Researcher: The target is sulredoxin from Methanomassiliicoccales, possibly one domain of it: MVKTVVCLTSEVLPGSMRSVEVIGRSVLVVNVEGTFYAIDGICSHGLADLSRGKLEGHILQCPRHEARFDVRNGKVLSGPVAIEGRAWDLRTYPVFVEKGCLTVDV

The starting design is an 88-residue minibinder: MEKAEVEDKELGVKVRIYKAEDDNGEPYLSAVYDDGKKIIPHFFSAEVKTAEEVYELVKEYMSPKRLERFWKLLKEIYKSEEMKKLLQ

A model of the two together, with the target as the first chain:
């Protein structure tokens, strides 16, 4: 529960994402057609950095085992079932936009 | 939002300091290090007035490489006119 300004809205363009580290926790900020979302930055399946993944619309594909997540709510949508287990829903974090700045509550 | 910024374009690193308010209306500073790959905010009391104070607060929480780059830009930003206005 740490609320802090992280960047300008202009620094996360539509269709792009930025990795943020708040108190040691990896968070991914995503811009989907002008709406900002924040989710866990580490894939729940294999500890992959989701900022290196592929974002198409609101669907983020993990770069390691290709699990797919809806960034708007963190829900796992699909992916290969790994021998060690399967991906879980990602945690989401509140995002606030004030005077051109993004604030995340982690 | 009131802010100050400095960038080292050769390293691709910037530091921006925002003055914001917490949920109780109390001012705080967020010093944000951005190297193009990772955004790392550090937040502290608005009573913190110098680059040296910020350095002492963050040095044990940053890798040596990030700390060196942060410190270089922190010294520059605290000399800027934007930062002087922000500290008022």
């Amino acid at each position: 529960m740490v609320k802090t300004v992280v960047c300008l809205t202009s620094e996360v363009l539509p269709g792009s994402m930025r990795s943020v580290e708040v108190i040691g926790r990896s968070v991914l900020v995503v811009n989907v057609e002008g709406t900002f979302y924040a989710i866990d930055g580490i894939c729940s399946h294999g500890l992959a950095d989701l900022s290196r993944g592929k974002l198409e619309g609101h669907i983020l594909q993990c770069p390691r085992h290709e699990a797919r997540f809806d960034v708007r709510n963190g829900k796992v949508l699909s992916g290969p079932v790994a021998i060690e287990g399967r991906a879980w829903d990602l945690r989401t974090y509140p995002v606030f936009v004030e005077k051109g700045c993004l604030t995340v509550d982690v | 939002m009131e802010k100050a910024e400095v960038e080292d374009k050769e390293l691709g690193v910037k530091v921006r300091i925002y003055k914001a308010e917490d949920d109780n209306g109390e001012p705080y500073l967020s010093a944000v290090y951005d190297d193009g790959k990772k955004i790392i905010p550090h937040f502290f009391s608005a009573e913190v007035k110098t680059a040296e104070e910020v350095y002492e607060l963050v040095k044990e929480y940053m890798s040596p490489k990030r700390l060196e780059r942060f410190w270089k830009l922190l010294k520059e930003i605290y000399k800027s006119e934007e930062m002087k206005k922000l500290l008022q």

How does it sit?

Modeller: All structures and binding outcomes here are computed, not measured. The binder's fourth strand pairs with a target strand, through backbone hydrogen bonds from binder I39 to target S19 and E21. Binder M1, Y18, V32, P41 and F43 cover a largely nonpolar surface including target V2, T4, V5, V6, C7 and C101. Salt bridges link binder K14 and R16 to target E11, and binder D23, D34 and R66 to target K3, R18 and E21, respectively. This design is the current lead.

Researcher: True or false: the binder substitution I39Y weakens binding.

Modeller: True, predicted binding is far weaker. Besides pairing backbones, binder I39 nestles among target V6, C7, R18 and V20. The variant cannot be placed reliably, but tyrosine is probably too large for that space.

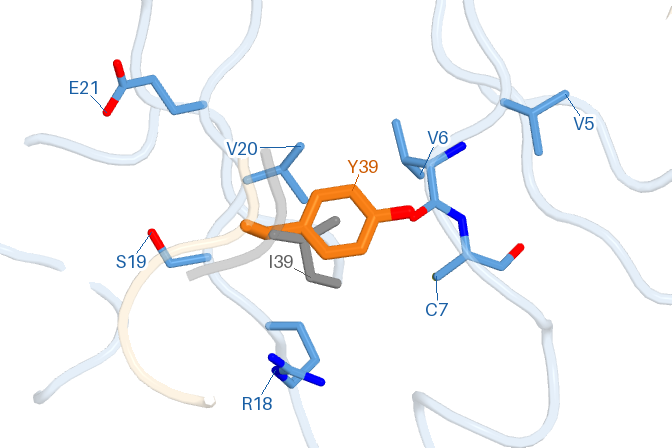
I39Y is overlaid on the earlier pose, with the old side chain gray, the new one orange and target residues, including V6, C7, R18 and V20, blue. Throughout, dashed lines are the polar contacts of just the one model drawn; a bond that most other predictions lack is treated as absent in the text.

Researcher: What is the impact of P41N on binding strength?

Modeller: It is predicted to decrease. Binder P41, on the fourth strand, rests against target T4 and V22. Asparagine's position is uncertain, though a polar amide may suit this mostly nonpolar patch poorly.

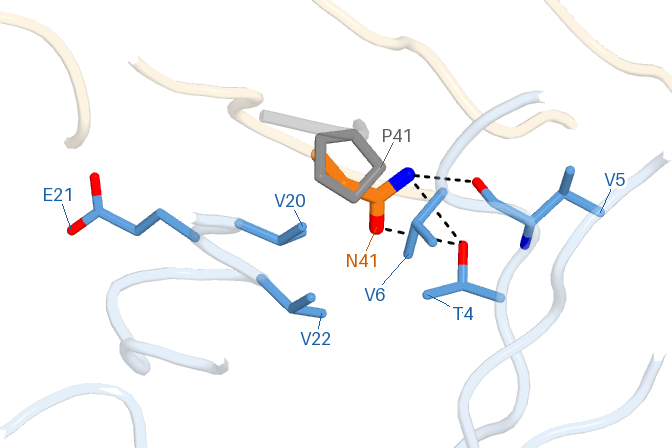
P41N is shown with target T4, V6, V20 and V22.

Researcher: Should I40H keep, gain or lose binding?

Modeller: It is expected to lose a great deal. Binder I40, also on the fourth strand, only grazes target E21, and the variant has no dependable pose, so the contacts do not explain the loss.

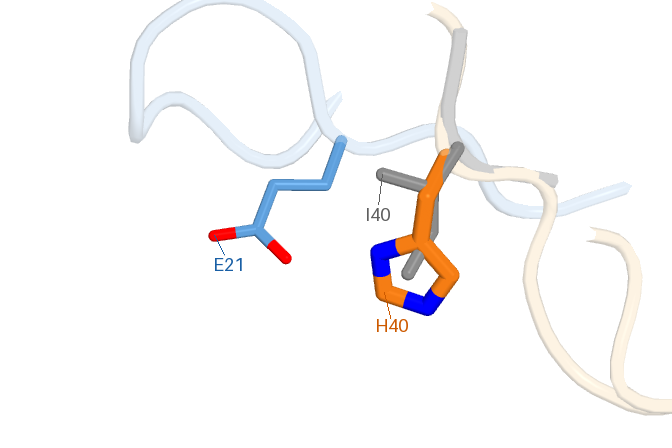
I40H is shown beside target E21.

Researcher: Does D34E hurt or help?

Modeller: It hurts badly in the prediction. Binder D34, on the third strand, forms a salt bridge with target R18 while lying near the negative target E11. Glutamate keeps the charge but reaches farther, which might upset that balance; its actual placement is unclear.

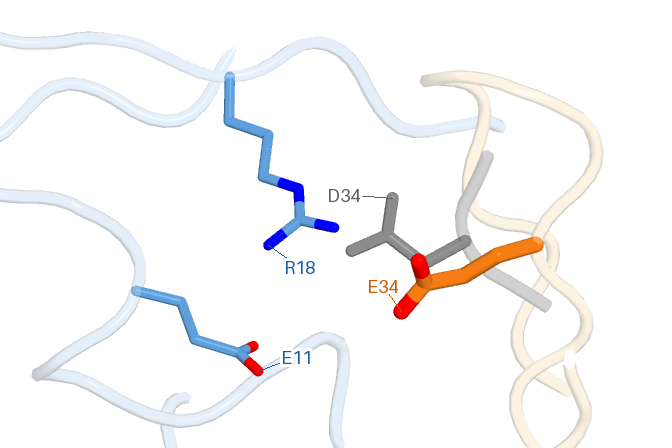
D34E appears with target E11 and R18.

Researcher: True or false: M1L+R16W binds less tightly than the current lead.

Modeller: True, far less tightly as modelled, and without a trustworthy pose. Binder M1 ordinarily touches target V5 and C101, while binder R16, on the second strand, lies against target L8 and pairs with E11. Tryptophan cannot make that salt bridge, but this step does not separate the two substitutions.

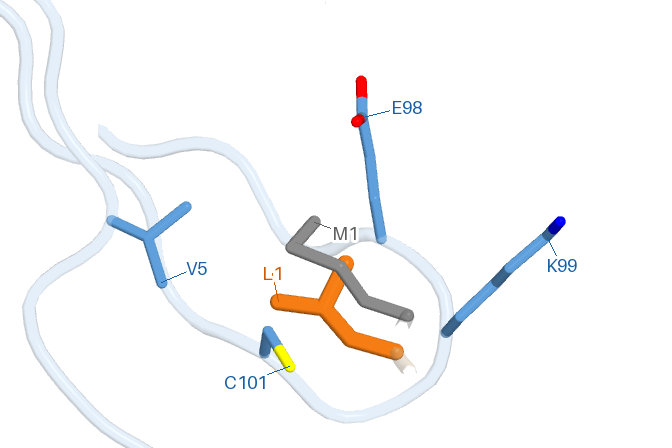
M1L is overlaid on the earlier pose near target V5, E98, K99 and C101.

Researcher: What does R16Y alone do to binding strength?

Modeller: Predicted strength falls sharply. The new contacts are uncertain, but the likely cost is replacing a positive charge beside target E11 with a neutral ring.

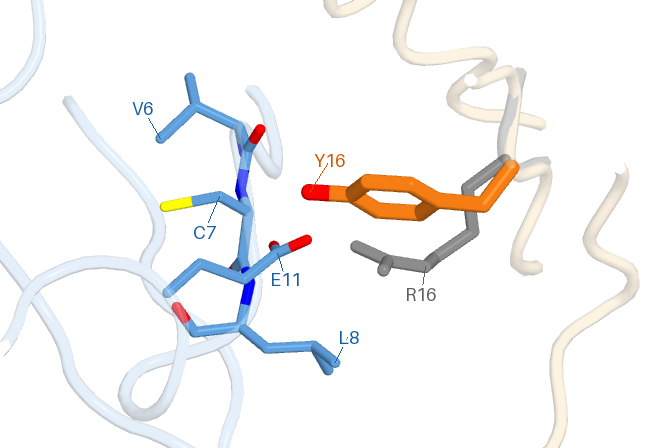
R16Y is overlaid on the earlier pose beside target L8 and E11.

Researcher: Is Y18W likely to keep, gain or lose binding?

Modeller: It is predicted to lose binding. Binder Y18, on the second strand, covers target V5, C7 and C101. Tryptophan misses C7, and binder R66 loses its salt bridge to target E21. The larger ring seems to fit less well.

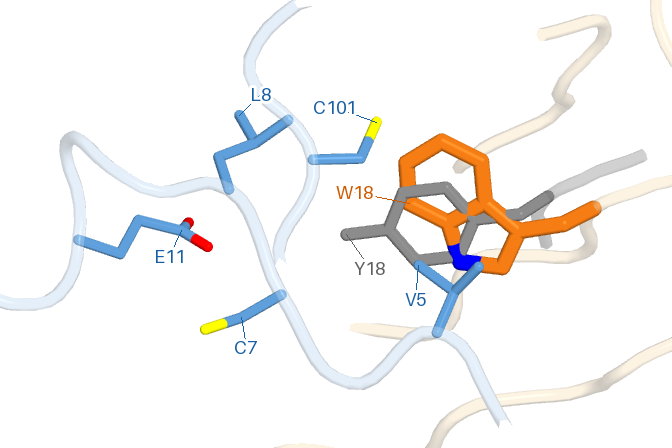
Y18W is shown with target V5, C7 and C101.

Researcher: Does K3M in the binder hurt or help?

Modeller: It helps predicted binding, and this variant becomes the current lead. On the first strand, methionine touches target L8 as lysine did, and binder P41 adds contact with target V20. An uncharged, hydrophobic chain is plausibly a better neighbour for leucine.

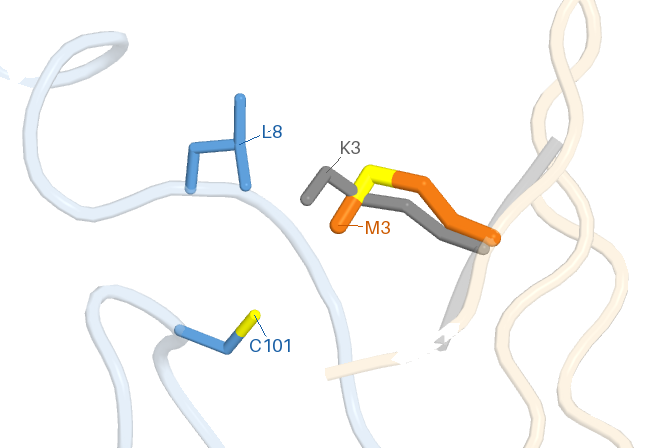
Binder K3M appears with target L8 and C101.

Researcher: True or false: adding D23S loosens binding.

Modeller: True, computed binding is much weaker. Binder D23 reaches from a loop to form a salt bridge with target K3. No reliable pose emerges with serine, and losing the negative charge may be responsible.

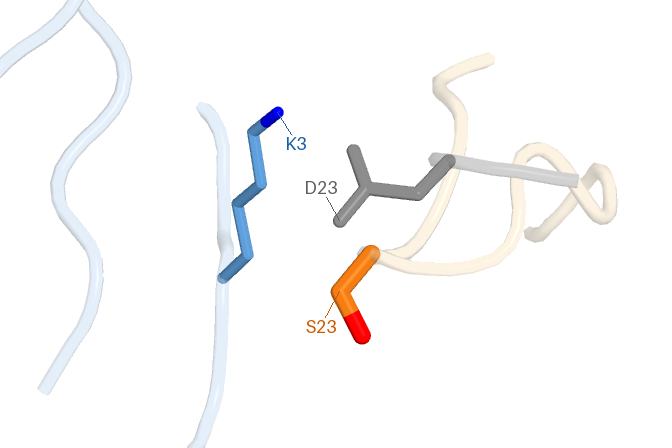
D23S is shown beside target K3.

Researcher: How does R16K affect binding strength?

Modeller: It is about unchanged in the prediction, so the lead keeps arginine. Lysine gives up contact with target L8 but retains the salt bridge to E11. Taken with R16Y, this suggests that charge matters more than packing here.

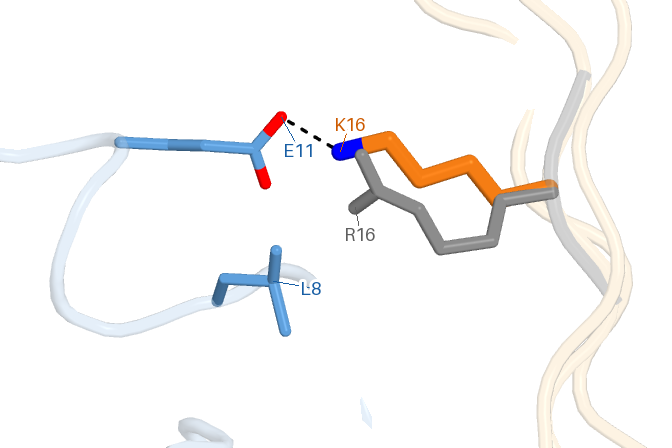
R16K appears with target L8 and E11.

Researcher: Would M1Q keep, gain or lose binding?

Modeller: It is expected to lose heavily. At the binder's N-terminus, glutamine still touches target C101 but lacks methionine's contact with target V5. That small change does not readily account for so large a drop.

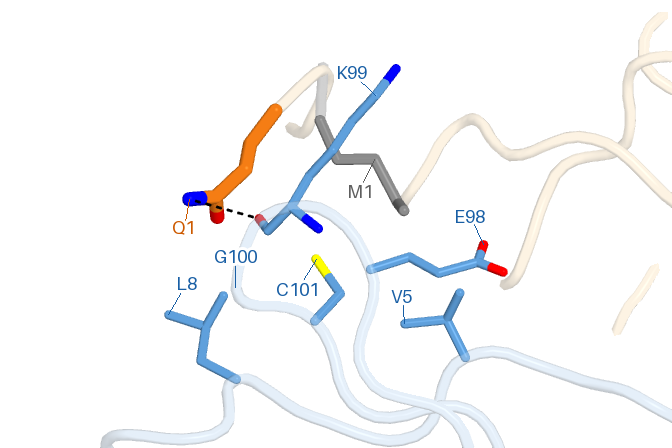
M1Q is shown with target V5, K99 and C101.

Researcher: Does L29F+P41A hurt or help?

Modeller: The pair helps modelled binding and joins K3M in the current lead. Binder position 29, on the third strand, makes no lasting target contact with either side chain. Binder P41 touched target T4, V6, V20 and V22; alanine keeps only V6 but adds backbone hydrogen bonds to target E21 and I23. Binder Y28, S30 and H42 gain packing against target K3, V5 and I23, respectively. Meanwhile, binder S30 loses its hydrogen bond to target T4, and binder K38 leaves target V20 and E21.

Unlike proline, alanine has a backbone NH, which could extend the strand pairing. Asparagine has one too and fared worse, so being small and nonpolar may also matter. Neither substitution can be credited alone.

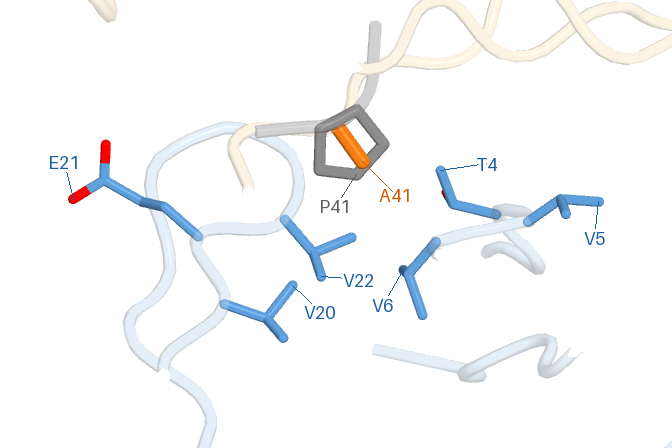
P41A appears with target T4, V6, V20, E21 and V22.

Researcher: True or false: S30R binds less tightly than this lead.

Modeller: True, by a wide predicted margin. Binder S30, on the third strand, sits against target V5 and hydrogen-bonds to its backbone. Arginine probably cannot fit such close quarters, although the variant's geometry is unresolved.

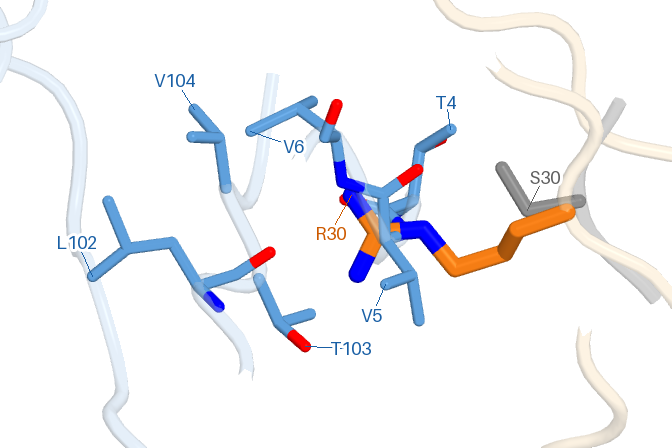
S30R is overlaid on the earlier pose near target T4, V5, V6 and T103.

Researcher: What is the effect of F43P on binding strength?

Modeller: Predicted strength increases, and F43P enters the current lead. On the fourth strand, proline keeps phenylalanine's contacts with target V2 and I23 and adds T4, though binder K38 parts from target S19. The compact ring may fit more closely or steady the backbone.

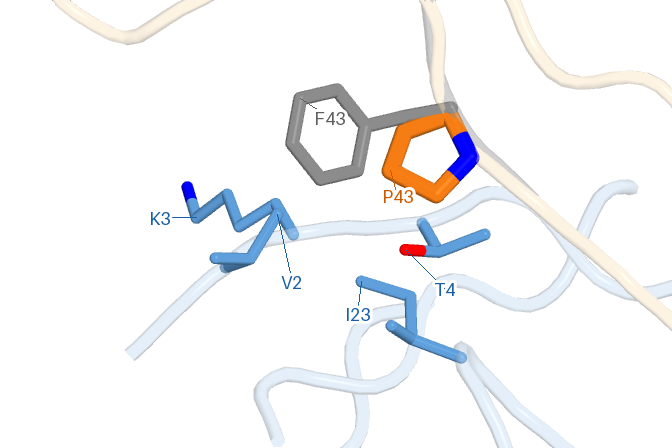
F43P is shown with target V2, K3, T4 and I23.

Researcher: Should Y18D keep, gain or lose binding?

Modeller: It is expected to lose binding. Aspartate retains target V5 but drops C7 and C101. Binder M1 picks up target K99, while binder E5 comes near the like-charged target E11. Reduced nonpolar coverage and added repulsion could both contribute.

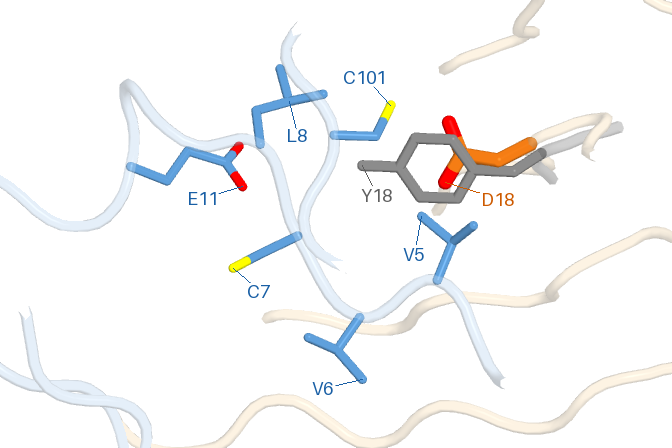
Y18D appears with target V5, C7, E11 and C101.

Researcher: Does M1N hurt or help?

Modeller: Neither, as predicted, so methionine stays. Asparagine lets go of target V5 and C101 and finds no stable replacement. The contacts do not explain why this is tolerated when M1Q was not, though the two were made on different leads.

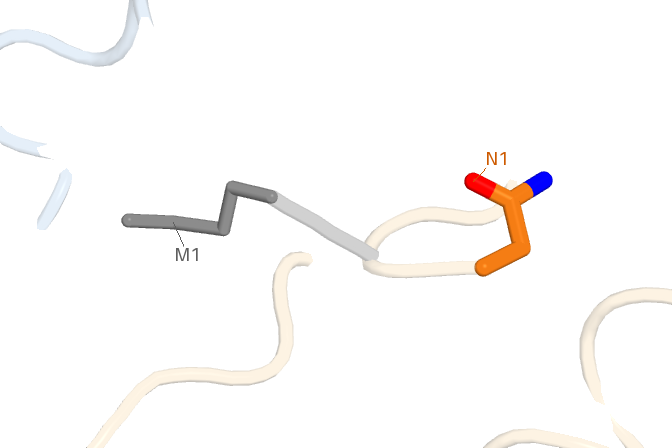
M1N is shown with the old binder overlaid on the new pose and no target residue near enough to draw.

Researcher: True or false: Y28W binds less tightly than the current lead.

Modeller: False; predicted binding is roughly equal, and tyrosine stays. Binder Y28, on the third strand, touches target K3. Tryptophan also reaches target T4 and V5, but the salt bridge from binder D23 to target K3 disappears. The gain and loss may cancel.

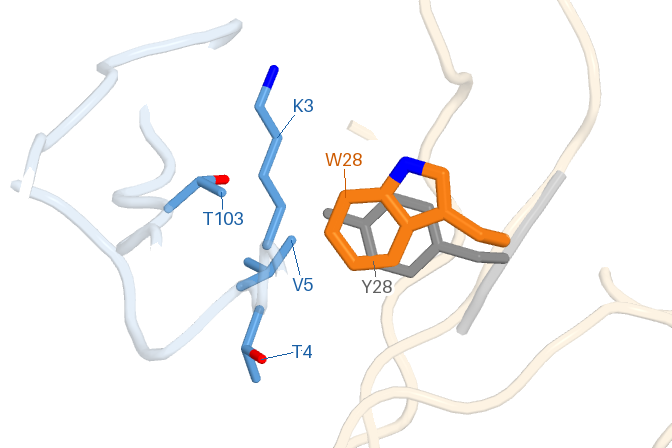
Y28W appears with target K3, T4, V5 and T103.

Researcher: Which design ranks best overall?

Modeller: The one carrying K3M+L29F+P41A+F43P: MEMAEVEDKELGVKVRIYKAEDDNGEPYFSAVYDDGKKIIAHPFSAEVKTAEEVYELVKEYMSPKRLERFWKLLKEIYKSEEMKKLLQ

Its predicted binding is far better than the start's, and its interface is modelled with confidence. Binder Y61, on the first helix, also rests against target I23 and G24.

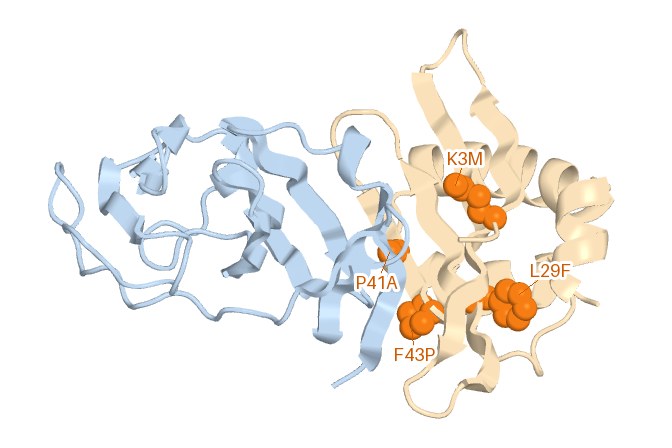
The final complex shows the target in pale blue and the binder in pale orange, with side chains that differ from the start as orange spheres.

Researcher: What does this target want from a binder?

Modeller: The predictions favor a binder strand that pairs with the backbone of target S19, E21 and I23 and carries modestly sized nonpolar side chains: isoleucine at 39 and 40, alanine at 41 (seen only together with F29) and proline at 43. They favor tyrosine at binder 18 over target V5, C7 and C101, a small hydrogen-bonding serine at binder 30, and methionine over lysine at binder 3.

Around that core, they favor matched charges: arginine or lysine at binder 16 for target E11, and aspartates at binder 23 and 34 for target K3 and R18. On the binder, they argue against extra bulk at 18, 30 or 39, aspartate at 18, histidine at 40, asparagine at 41, a longer acid at 34, and removing the charge at 16 or 23. Binder position 1 gives mixed results, so methionine is the cautious choice.